# Substitutions in a minibinder against a Parabacteroides thioredoxin domain

A tyrosine on one of the target's helices stood out at this binding site, where side chains from two binder helices gathered around it. Nearby lay a loop rich in glutamates and several hydrophobic residues. The target was a thioredoxin domain-containing protein from Parabacteroides distasonis, and the binder was a 70-residue minibinder. All structures and outcomes here were computed, and none was tested in the laboratory.

Target sequence: MTKILLGNRDAKEWITIISNPHCAPCAKLHLQIEKLLKEYKEEICIQIILTSFSKELEPSAMLLTSMYLLNNESDYLRFLSDWYAKGRHKKEDCYKRYRLNPNDKDMLANFQAQNEWVRRNTISSTPTVLTNGYLLPEEYELKDMSYLIN

Starting binder: MEEEIREIFEELRREKENIVRSGKIEDFKDMRRKLRRLYNRAISLGVLAELRSEVRELFRLILRNNGRVV

Structure prediction before any mutation:
């Protein structure tokens, strides 16, 4: 399974975000991710796990994964910002522009593994935010990660 | 200054003990507000470094109380 990792892979503090490319609250959360990385890039690792609850939208998760593999972190974050602001409303244009192959067997297998992990852990909504495996309480925000960071 | 550090330390310690003793957090919104207030006070006084471990421990207890997924 491809791991989408942002920040420092050796950091003690790991944030796992289960996200849906077409989810409006996930788009809002992406802005918070950018802020957190800007301030604490060396102190955290953010893992993004992409899921979809609809077959017709699965290619978007494949696109976001493939863009991670093709780009450095800075370019990937810029892509994600554009995706959540605009691209998610024009997915077919993005699929064409980036030449997404929706029948790529490796991408399909990777997506299925991510979806299975999400189902196995009983995650039924996006976004879901885990801090070192623990669910962040709904009353809290990503900026509260500052409590864990030196 | 040392008295303020002691006061914040004792409040953080008391909240940690309450969680351990009761095994639950009754109101996460209230707990978030309390923790944010103590954290900001430590920053304002320039003493966060002295209190970082206590803040981190309390937040970890809050997370553990909410539940583990993986």
């Amino acid at each position: 399974m491809t791991k989408i990792l942002l920040g420092n892979r050796d950091a003690k503090e790991w944030i796992t975000i289960i996200s849906n490319p077409h989810c409006a609250p996930c788009a809002k959360l992406h802005l918070q991710i950018e802020k957190l990385l800007k301030e604490y890039k060396e102190e955290i690792c953010i893992q993004i796990i992409l899921t979809s609850f609809s077959k017709e939208l699965e290619p978007s998760a494949m696109l976001l994964t493939s863009m991670y593999l093709l780009n450095n972190e800075s370019d990937y974050l810029r892509f994600l910002s554009d995706w959540y602001a605009k691209g998610r409303h024009k997915k077919e244009d993005c699929y064409k522009r980036y030449r997404l192959n929706p029948n790529d067997k490796d991408m399909l297998a990777n997506f299925q593994a991510q979806n299975e992990w999400v189902r196995r852990n009983t995650i039924s909504s996006t976004p879901t935010v885990l801090t070192n495996g623990y669910l962040l309480p709904e009353e809290y925000e990503l900026k509260d990660m500052s409590y864990l960071i030196n | 200054m040392e008295e303020e550090i002691r006061e914040i330390f004792e409040e953080l310690r008391r909240e940690k003990e309450n969680i351990v003793r009761s095994g639950k957090i009754e109101d996460f919104k209230d707990m978030r507000r309390k923790l944010r207030r103590l954290y900001n006070r430590a920053i304002s006084l320039g003493v966060l470094a002295e209190l970082r471990s206590e803040v981190r421990e309390l937040f970890r207890l809050i997370l553990r109380n909410n539940g583990r997924v993986v």

The binder's second and third helices covered the target from Pro137 to Asn150, including that tyrosine, Tyr147. Its C-terminal tail formed backbone hydrogen bonds with target Gly133 and Leu135. Each step altered the current lead, the best design up to that point, and was compared with it.

## Arg32Tyr, Arg36Glu and Asn66Gly

With Arg32Tyr, Arg36Glu and Asn66Gly made together, computed binding went up. In the second helix, binder Arg32 had formed salt bridges with target Glu141 and Asp144, but had also sat near the like charge of Lys143. Tyr32 gave up these charged interactions and lay against target Glu139 and Tyr140.

Binder Arg36 had paired with target Asp144 and hydrogen-bonded to Tyr147, whereas Glu36 only grazed Tyr147. In the third helix, Gly66 lost the hydrogen bond that Asn66 had made to the backbone of target Leu135. Relief of the repulsion from Lys143 may have helped, but no single substitution could be credited. This variant became the current lead.

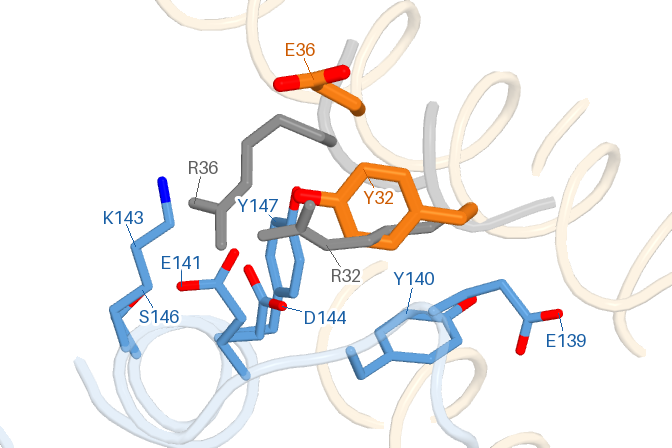
Arg32Tyr and Arg36Glu near target Glu139, Tyr140, Asp144 and Tyr147, with old side chains in gray, new ones in orange and target residues in blue. The close-ups each come from a single predicted structure, whose polar contacts are dashed; the discussion ignores those that don't recur across predictions.

## Arg64Glu

Arg64Glu weakened the modelled interaction. Both the old and new side chains, in the binder's third helix, rested on target Tyr134, and binder Arg68 even gained a hydrogen bond to that tyrosine. The contacts did not explain the decline, although a negative charge may be less suited to an aromatic ring or to this acidic site. Arg64 was kept.

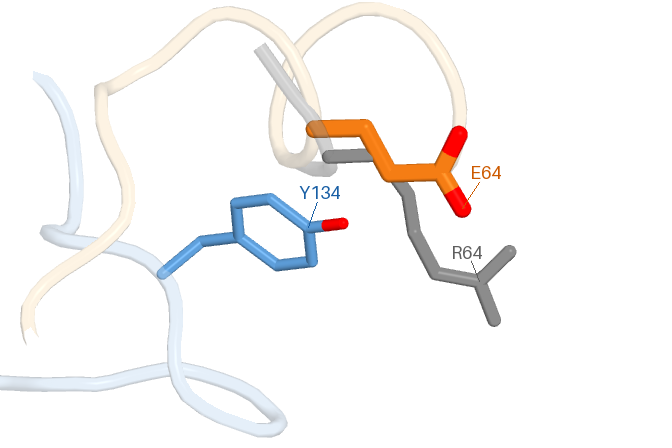
Arg64Glu beside target Tyr134.

## Leu63Ile

The predicted effect of Leu63Ile was negative. From the third helix, binder Leu63 had reached target Thr131, Met145 and Leu148. Ile63 kept Thr131 but met Tyr134 in place of the other two, and binder Phe59 also lost touch with Met145. Isoleucine branches closer to the backbone than leucine, so its shape probably fitted this hydrophobic patch less well. The lead retained Leu63.

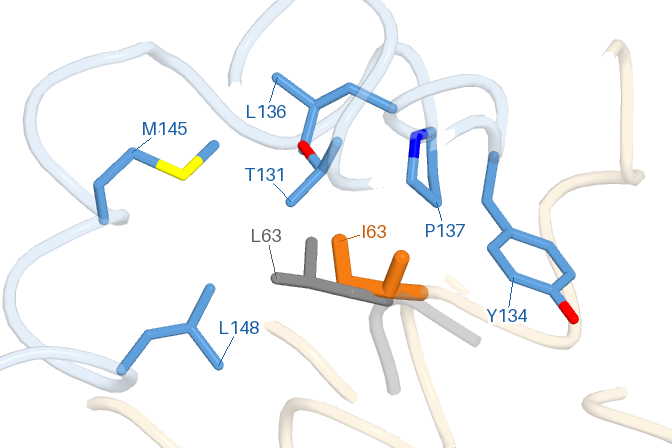
Leu63Ile with target Thr131, Tyr134, Met145 and Leu148.

## Phe59Arg

Computed binding fell sharply with Phe59Arg, and the complex could no longer be modelled with confidence. Binder Phe59, in the third helix, had nestled among target Tyr140, Asp144, Met145, Tyr147 and Leu148. Burying a charge in such a largely hydrophobic pocket is usually costly, and the nearby aspartate apparently did not compensate. The substitution was dropped.

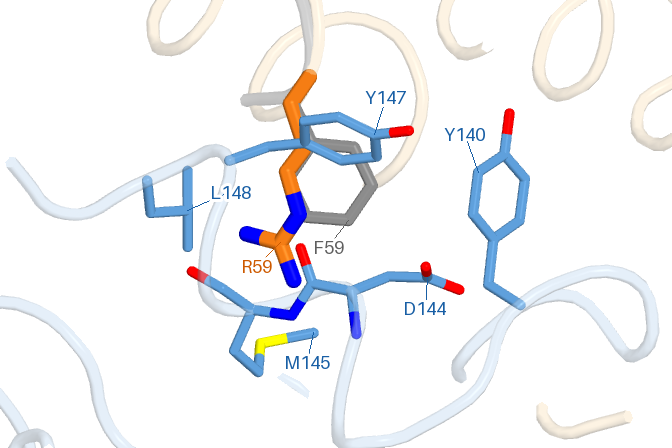
Phe59Arg, laid onto the earlier design's pose, among target Tyr140, Asp144, Met145, Tyr147 and Leu148.

## Phe28Thr, Arg56Asn and Ile62Val

The combination of Phe28Thr, Arg56Asn and Ile62Val was predicted to impair binding severely, and it yielded no reliable pose. In the lead, binder Phe28 had covered target Pro137 and Glu139, Arg56 had lain along Leu148 and hydrogen-bonded to its backbone, and Ile62 had touched Tyr140. Every replacement was smaller, so lost packing was a plausible cause, but their separate effects were unknown. None was carried forward.

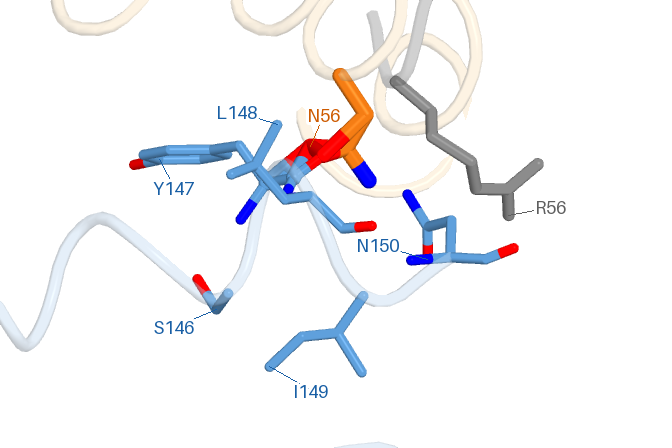
Arg56Asn near target Tyr147, Leu148 and Asn150.

## Leu35Phe, Arg52Thr and Arg64Trp

Together, Leu35Phe, Arg52Thr and Arg64Trp made the modelled interaction much weaker, leaving the binder's placement uncertain. Binder Leu35 had rested on target Tyr147, Arg52 had hydrogen-bonded to the backbone of Asn150, and Arg64 had contacted Tyr134. The larger rings may have crowded the tyrosines, or threonine may have been too short to reach Asn150. The step could not distinguish these possibilities, and the lead was unchanged.

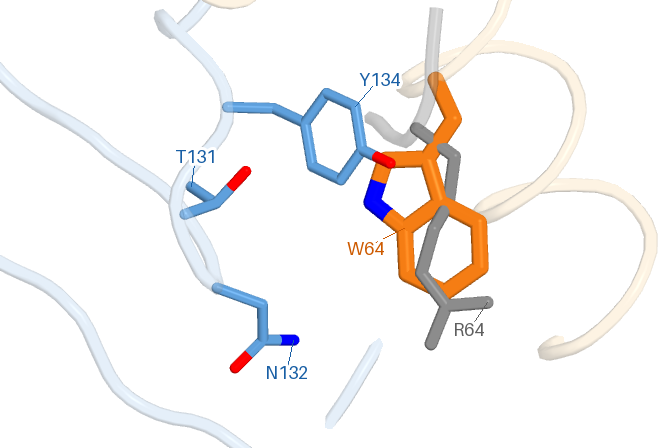
Arg64Trp near target Thr131, Asn132 and Tyr134.

## Phe28Arg

Phe28Arg was expected to enhance affinity. In the second helix, binder Phe28 had offered only a nonpolar ring to target Pro137 and Glu139. Arg28 gave up the proline but still lay against Glu139, and it formed salt bridges with both Glu138 and Glu139. A long, positively charged side chain seemed a better match for this acidic loop. Because the substitution was made alone, the gain could be assigned to it, and the variant became the current lead.

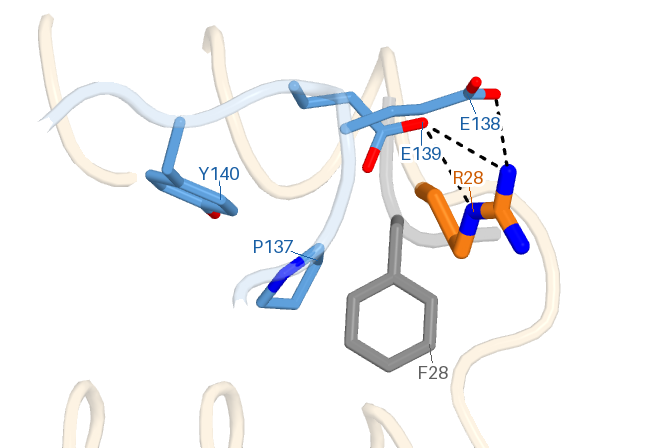
Phe28Arg beside target Pro137, Glu138 and Glu139.

## Leu63Phe

Leu63Phe brought a large drop in computed binding. Phe63 kept the leucine's contacts with target Thr131 and Leu148 and added Leu136, Pro137, Tyr140 and Met145. However, binder Leu35 and Val55 both lost contact with target Tyr147, and Phe59 with Asp144. The bulky ring probably shifted the helices out of their seat, a reminder that extra contacts at one position can cost contacts elsewhere. Leu63 stayed.

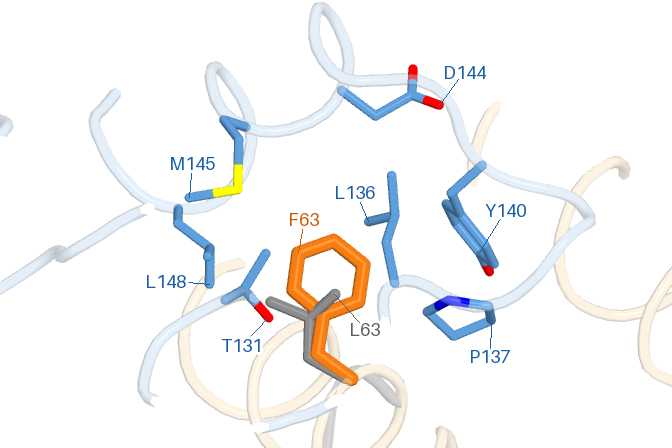
Leu63Phe among target Thr131, Leu136, Pro137, Tyr140, Met145 and Leu148.

## Phe59Tyr

Phe59Tyr was expected to reduce affinity greatly, and no trustworthy complex emerged. Tyrosine adds only a hydroxyl to the ring that had sat between target Tyr140, Met145, Tyr147 and Leu148. That group needs both room and a hydrogen-bond partner. Taken with the arginine result, this suggested a snug pocket with little tolerance for polar groups, and Phe59 was retained.

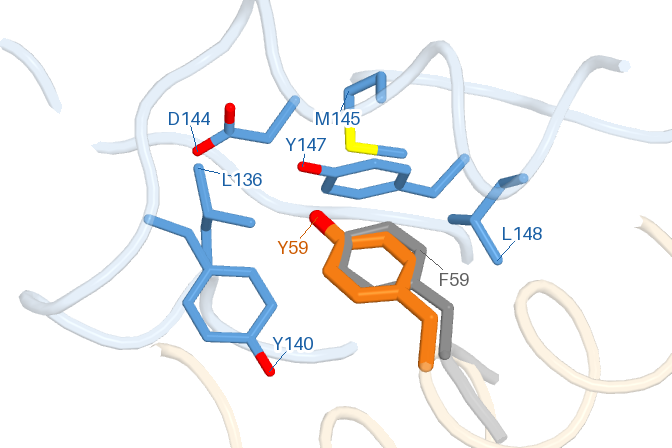
Phe59Tyr among target Leu136, Tyr140, Met145, Tyr147 and Leu148.

## Leu35Ile, Arg60Lys and Val69Trp

For Leu35Ile, Arg60Lys and Val69Trp combined, the predicted effect was negative. Binder Ile35 still touched target Tyr147, and Lys60 preserved the salt bridge to Glu13 and the contact with Leu148. The tail changed more: Val69 had packed against target Ile123 and Leu130 with a backbone hydrogen bond to Gly133, while Trp69 lost these interactions and leaned on Gly133 and Tyr134. Binder Arg28 also lost its salt bridge to Glu138. The tryptophan was a reasonable suspect but was never tested alone, and all three were discarded.

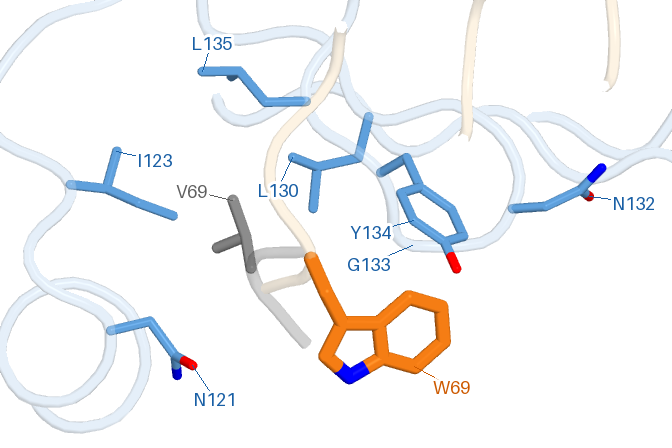
Val69Trp near target Ile123, Leu130, Gly133 and Tyr134.

## Tyr39Asp

Tyr39Asp left computed binding about where it was. Like the tyrosine before it, Asp39 in the binder's second helix touched target Tyr147. Tolerance of so different a side chain suggested that this contact contributed little. The lead kept Tyr39.

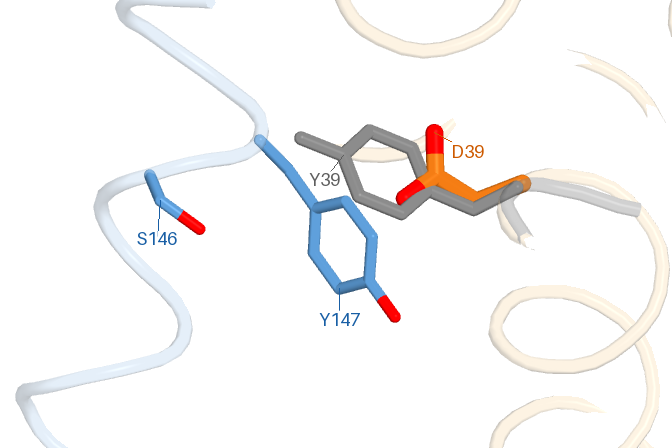
Tyr39Asp beside target Ser146 and Tyr147.

## Tyr32Asp, Leu35Ile and Leu63Asn

The modelled interaction became far weaker with Tyr32Asp, Leu35Ile and Leu63Asn, and the pose was unreliable. Aspartate would have put a negative charge where binder Tyr32 had met target Glu139 and Tyr140. Asparagine would have brought a polar amide to the patch at Thr131 and Leu148. Either seemed more disruptive than the conservative change beside Tyr147, though none was isolated. The set was rejected.

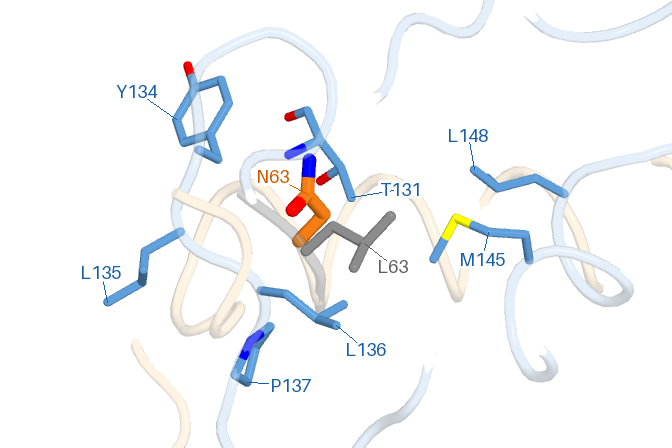
Leu63Asn, laid onto the earlier design's pose, near target Thr131, Met145 and Leu148.

## Val70Gly

The predicted effect of Val70Gly was essentially neutral. The binder's last residue lost its packing against target Trp117, Asn121 and Gly133, along with its backbone hydrogen bond to Gly133. Gly70 instead made a backbone hydrogen bond to Asn121, while binder Val69 traded target Ile123 for Asn121 and Leu135. The tail apparently compensated by rearranging. Val70 remained in the lead.

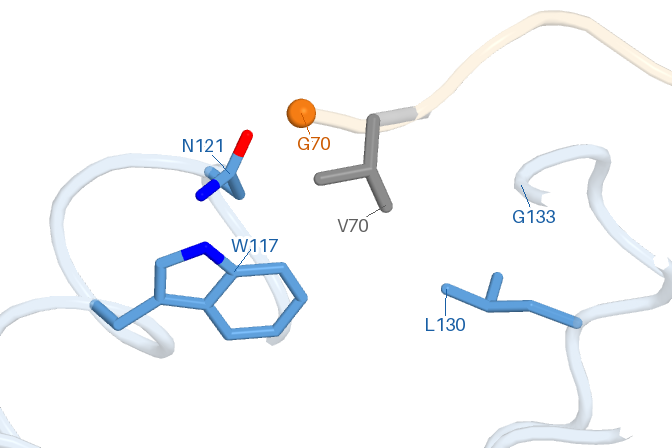
Val70Gly near target Trp117, Asn121 and Gly133.

## Arg64Lys

With Arg64Lys, computed binding held roughly steady. Binder Lys64 lay on target Tyr134, as arginine had. Since glutamate had fared worse while touching the same residue, positive charge seemed to matter more than the exact side chain. The substitution was not adopted.

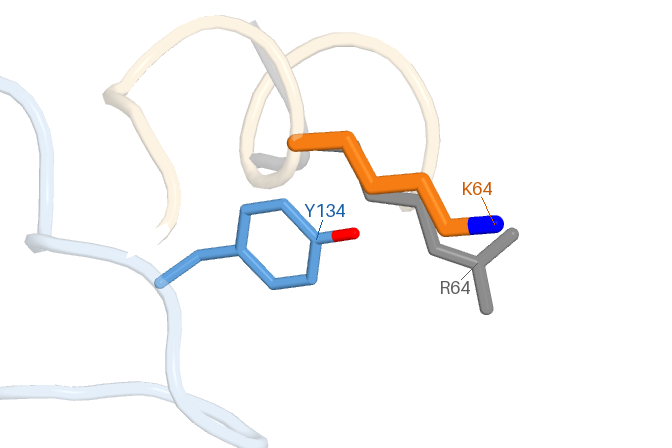
Arg64Lys beside target Tyr134.

## Met31Tyr, Phe59Leu and Gly66Trp

Met31Tyr, Phe59Leu and Gly66Trp were together predicted to impair binding heavily, with no dependable placement of the binder. Binder Met31 had only brushed target Tyr140, and Gly66 had scarcely reached Leu135 and Pro137, so large rings there may have been hard to accommodate. Leucine may also have underfilled the Phe59 pocket, although this step could not establish that. The lead stayed as it was.

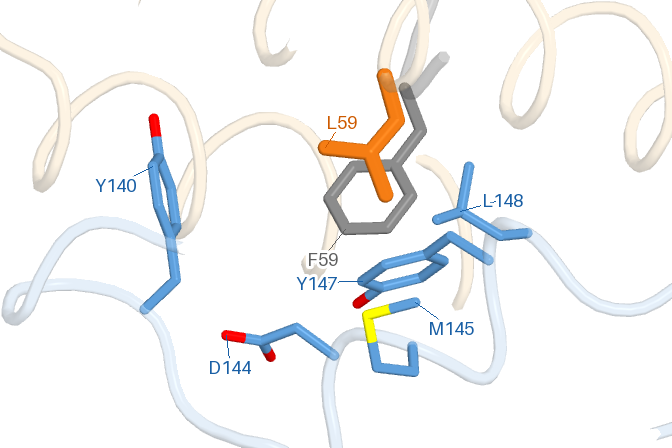
Phe59Leu among target Tyr140, Asp144, Met145, Tyr147 and Leu148.

## Tyr32Phe

Tyr32Phe made no appreciable difference to the modelled interaction. Binder Phe32 preserved the packing against target Glu139 and Tyr140, although Arg60 slipped away from Leu148. The hydroxyl therefore appeared dispensable here, and Tyr32 was left in place.

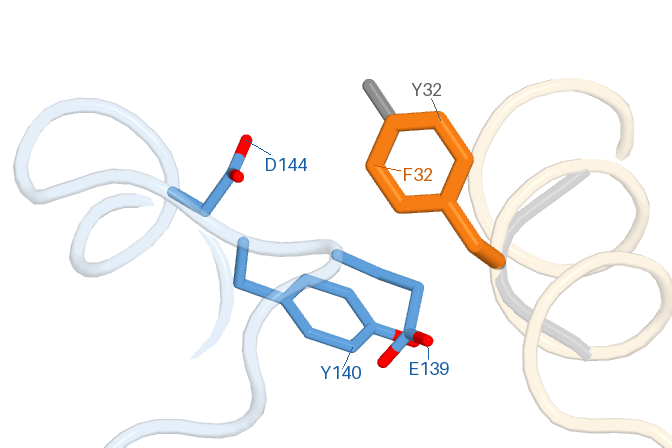
Tyr32Phe beside target Glu139, Tyr140 and Asp144.

## The resulting design

The best design carried Phe28Arg, Arg32Tyr, Arg36Glu and Asn66Gly. Its predicted binding was far stronger than that of the starting binder, and its interface was modelled with confidence.

Final binder: MEEEIREIFEELRREKENIVRSGKIEDRKDMYRKLERLYNRAISLGVLAELRSEVRELFRLILRNGGRVV

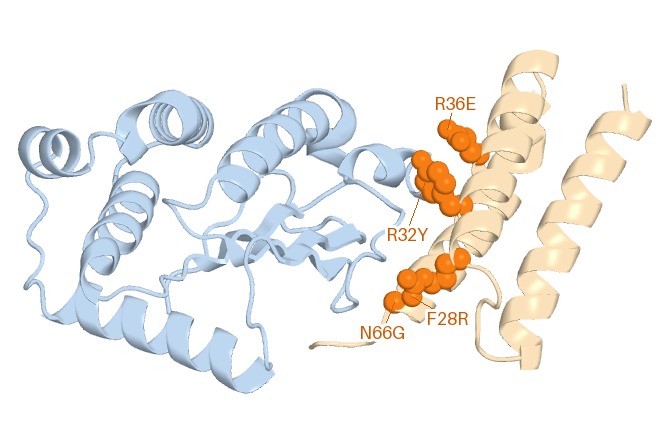
The whole final complex, with the target in pale blue, the binder in pale orange and side chains that differ from the start as orange spheres.

## What this target wants from a binder

The predictions favored a closely fitted hydrophobic center. Binder position 59 did best with phenylalanine, set among target Tyr140, Met145, Tyr147 and Leu148, and position 63 with leucine against Thr131 and Leu148. Arginine or tyrosine at 59 and isoleucine or phenylalanine at 63 were substitutions to avoid.

Around that center, the predictions favored arginine at binder position 28, facing target Glu138 and Glu139, and arginine or lysine over glutamate at 64, beside Tyr134. Either tyrosine or phenylalanine served at 32, while positions 39 and 70 tolerated very different residues.

With less direct evidence, they also supported preserving the packing of binder Leu35 and Val55 on target Tyr147, the salt bridge from position 60 to Glu13, and a compact Val69 that kept its backbone hydrogen bond to Gly133.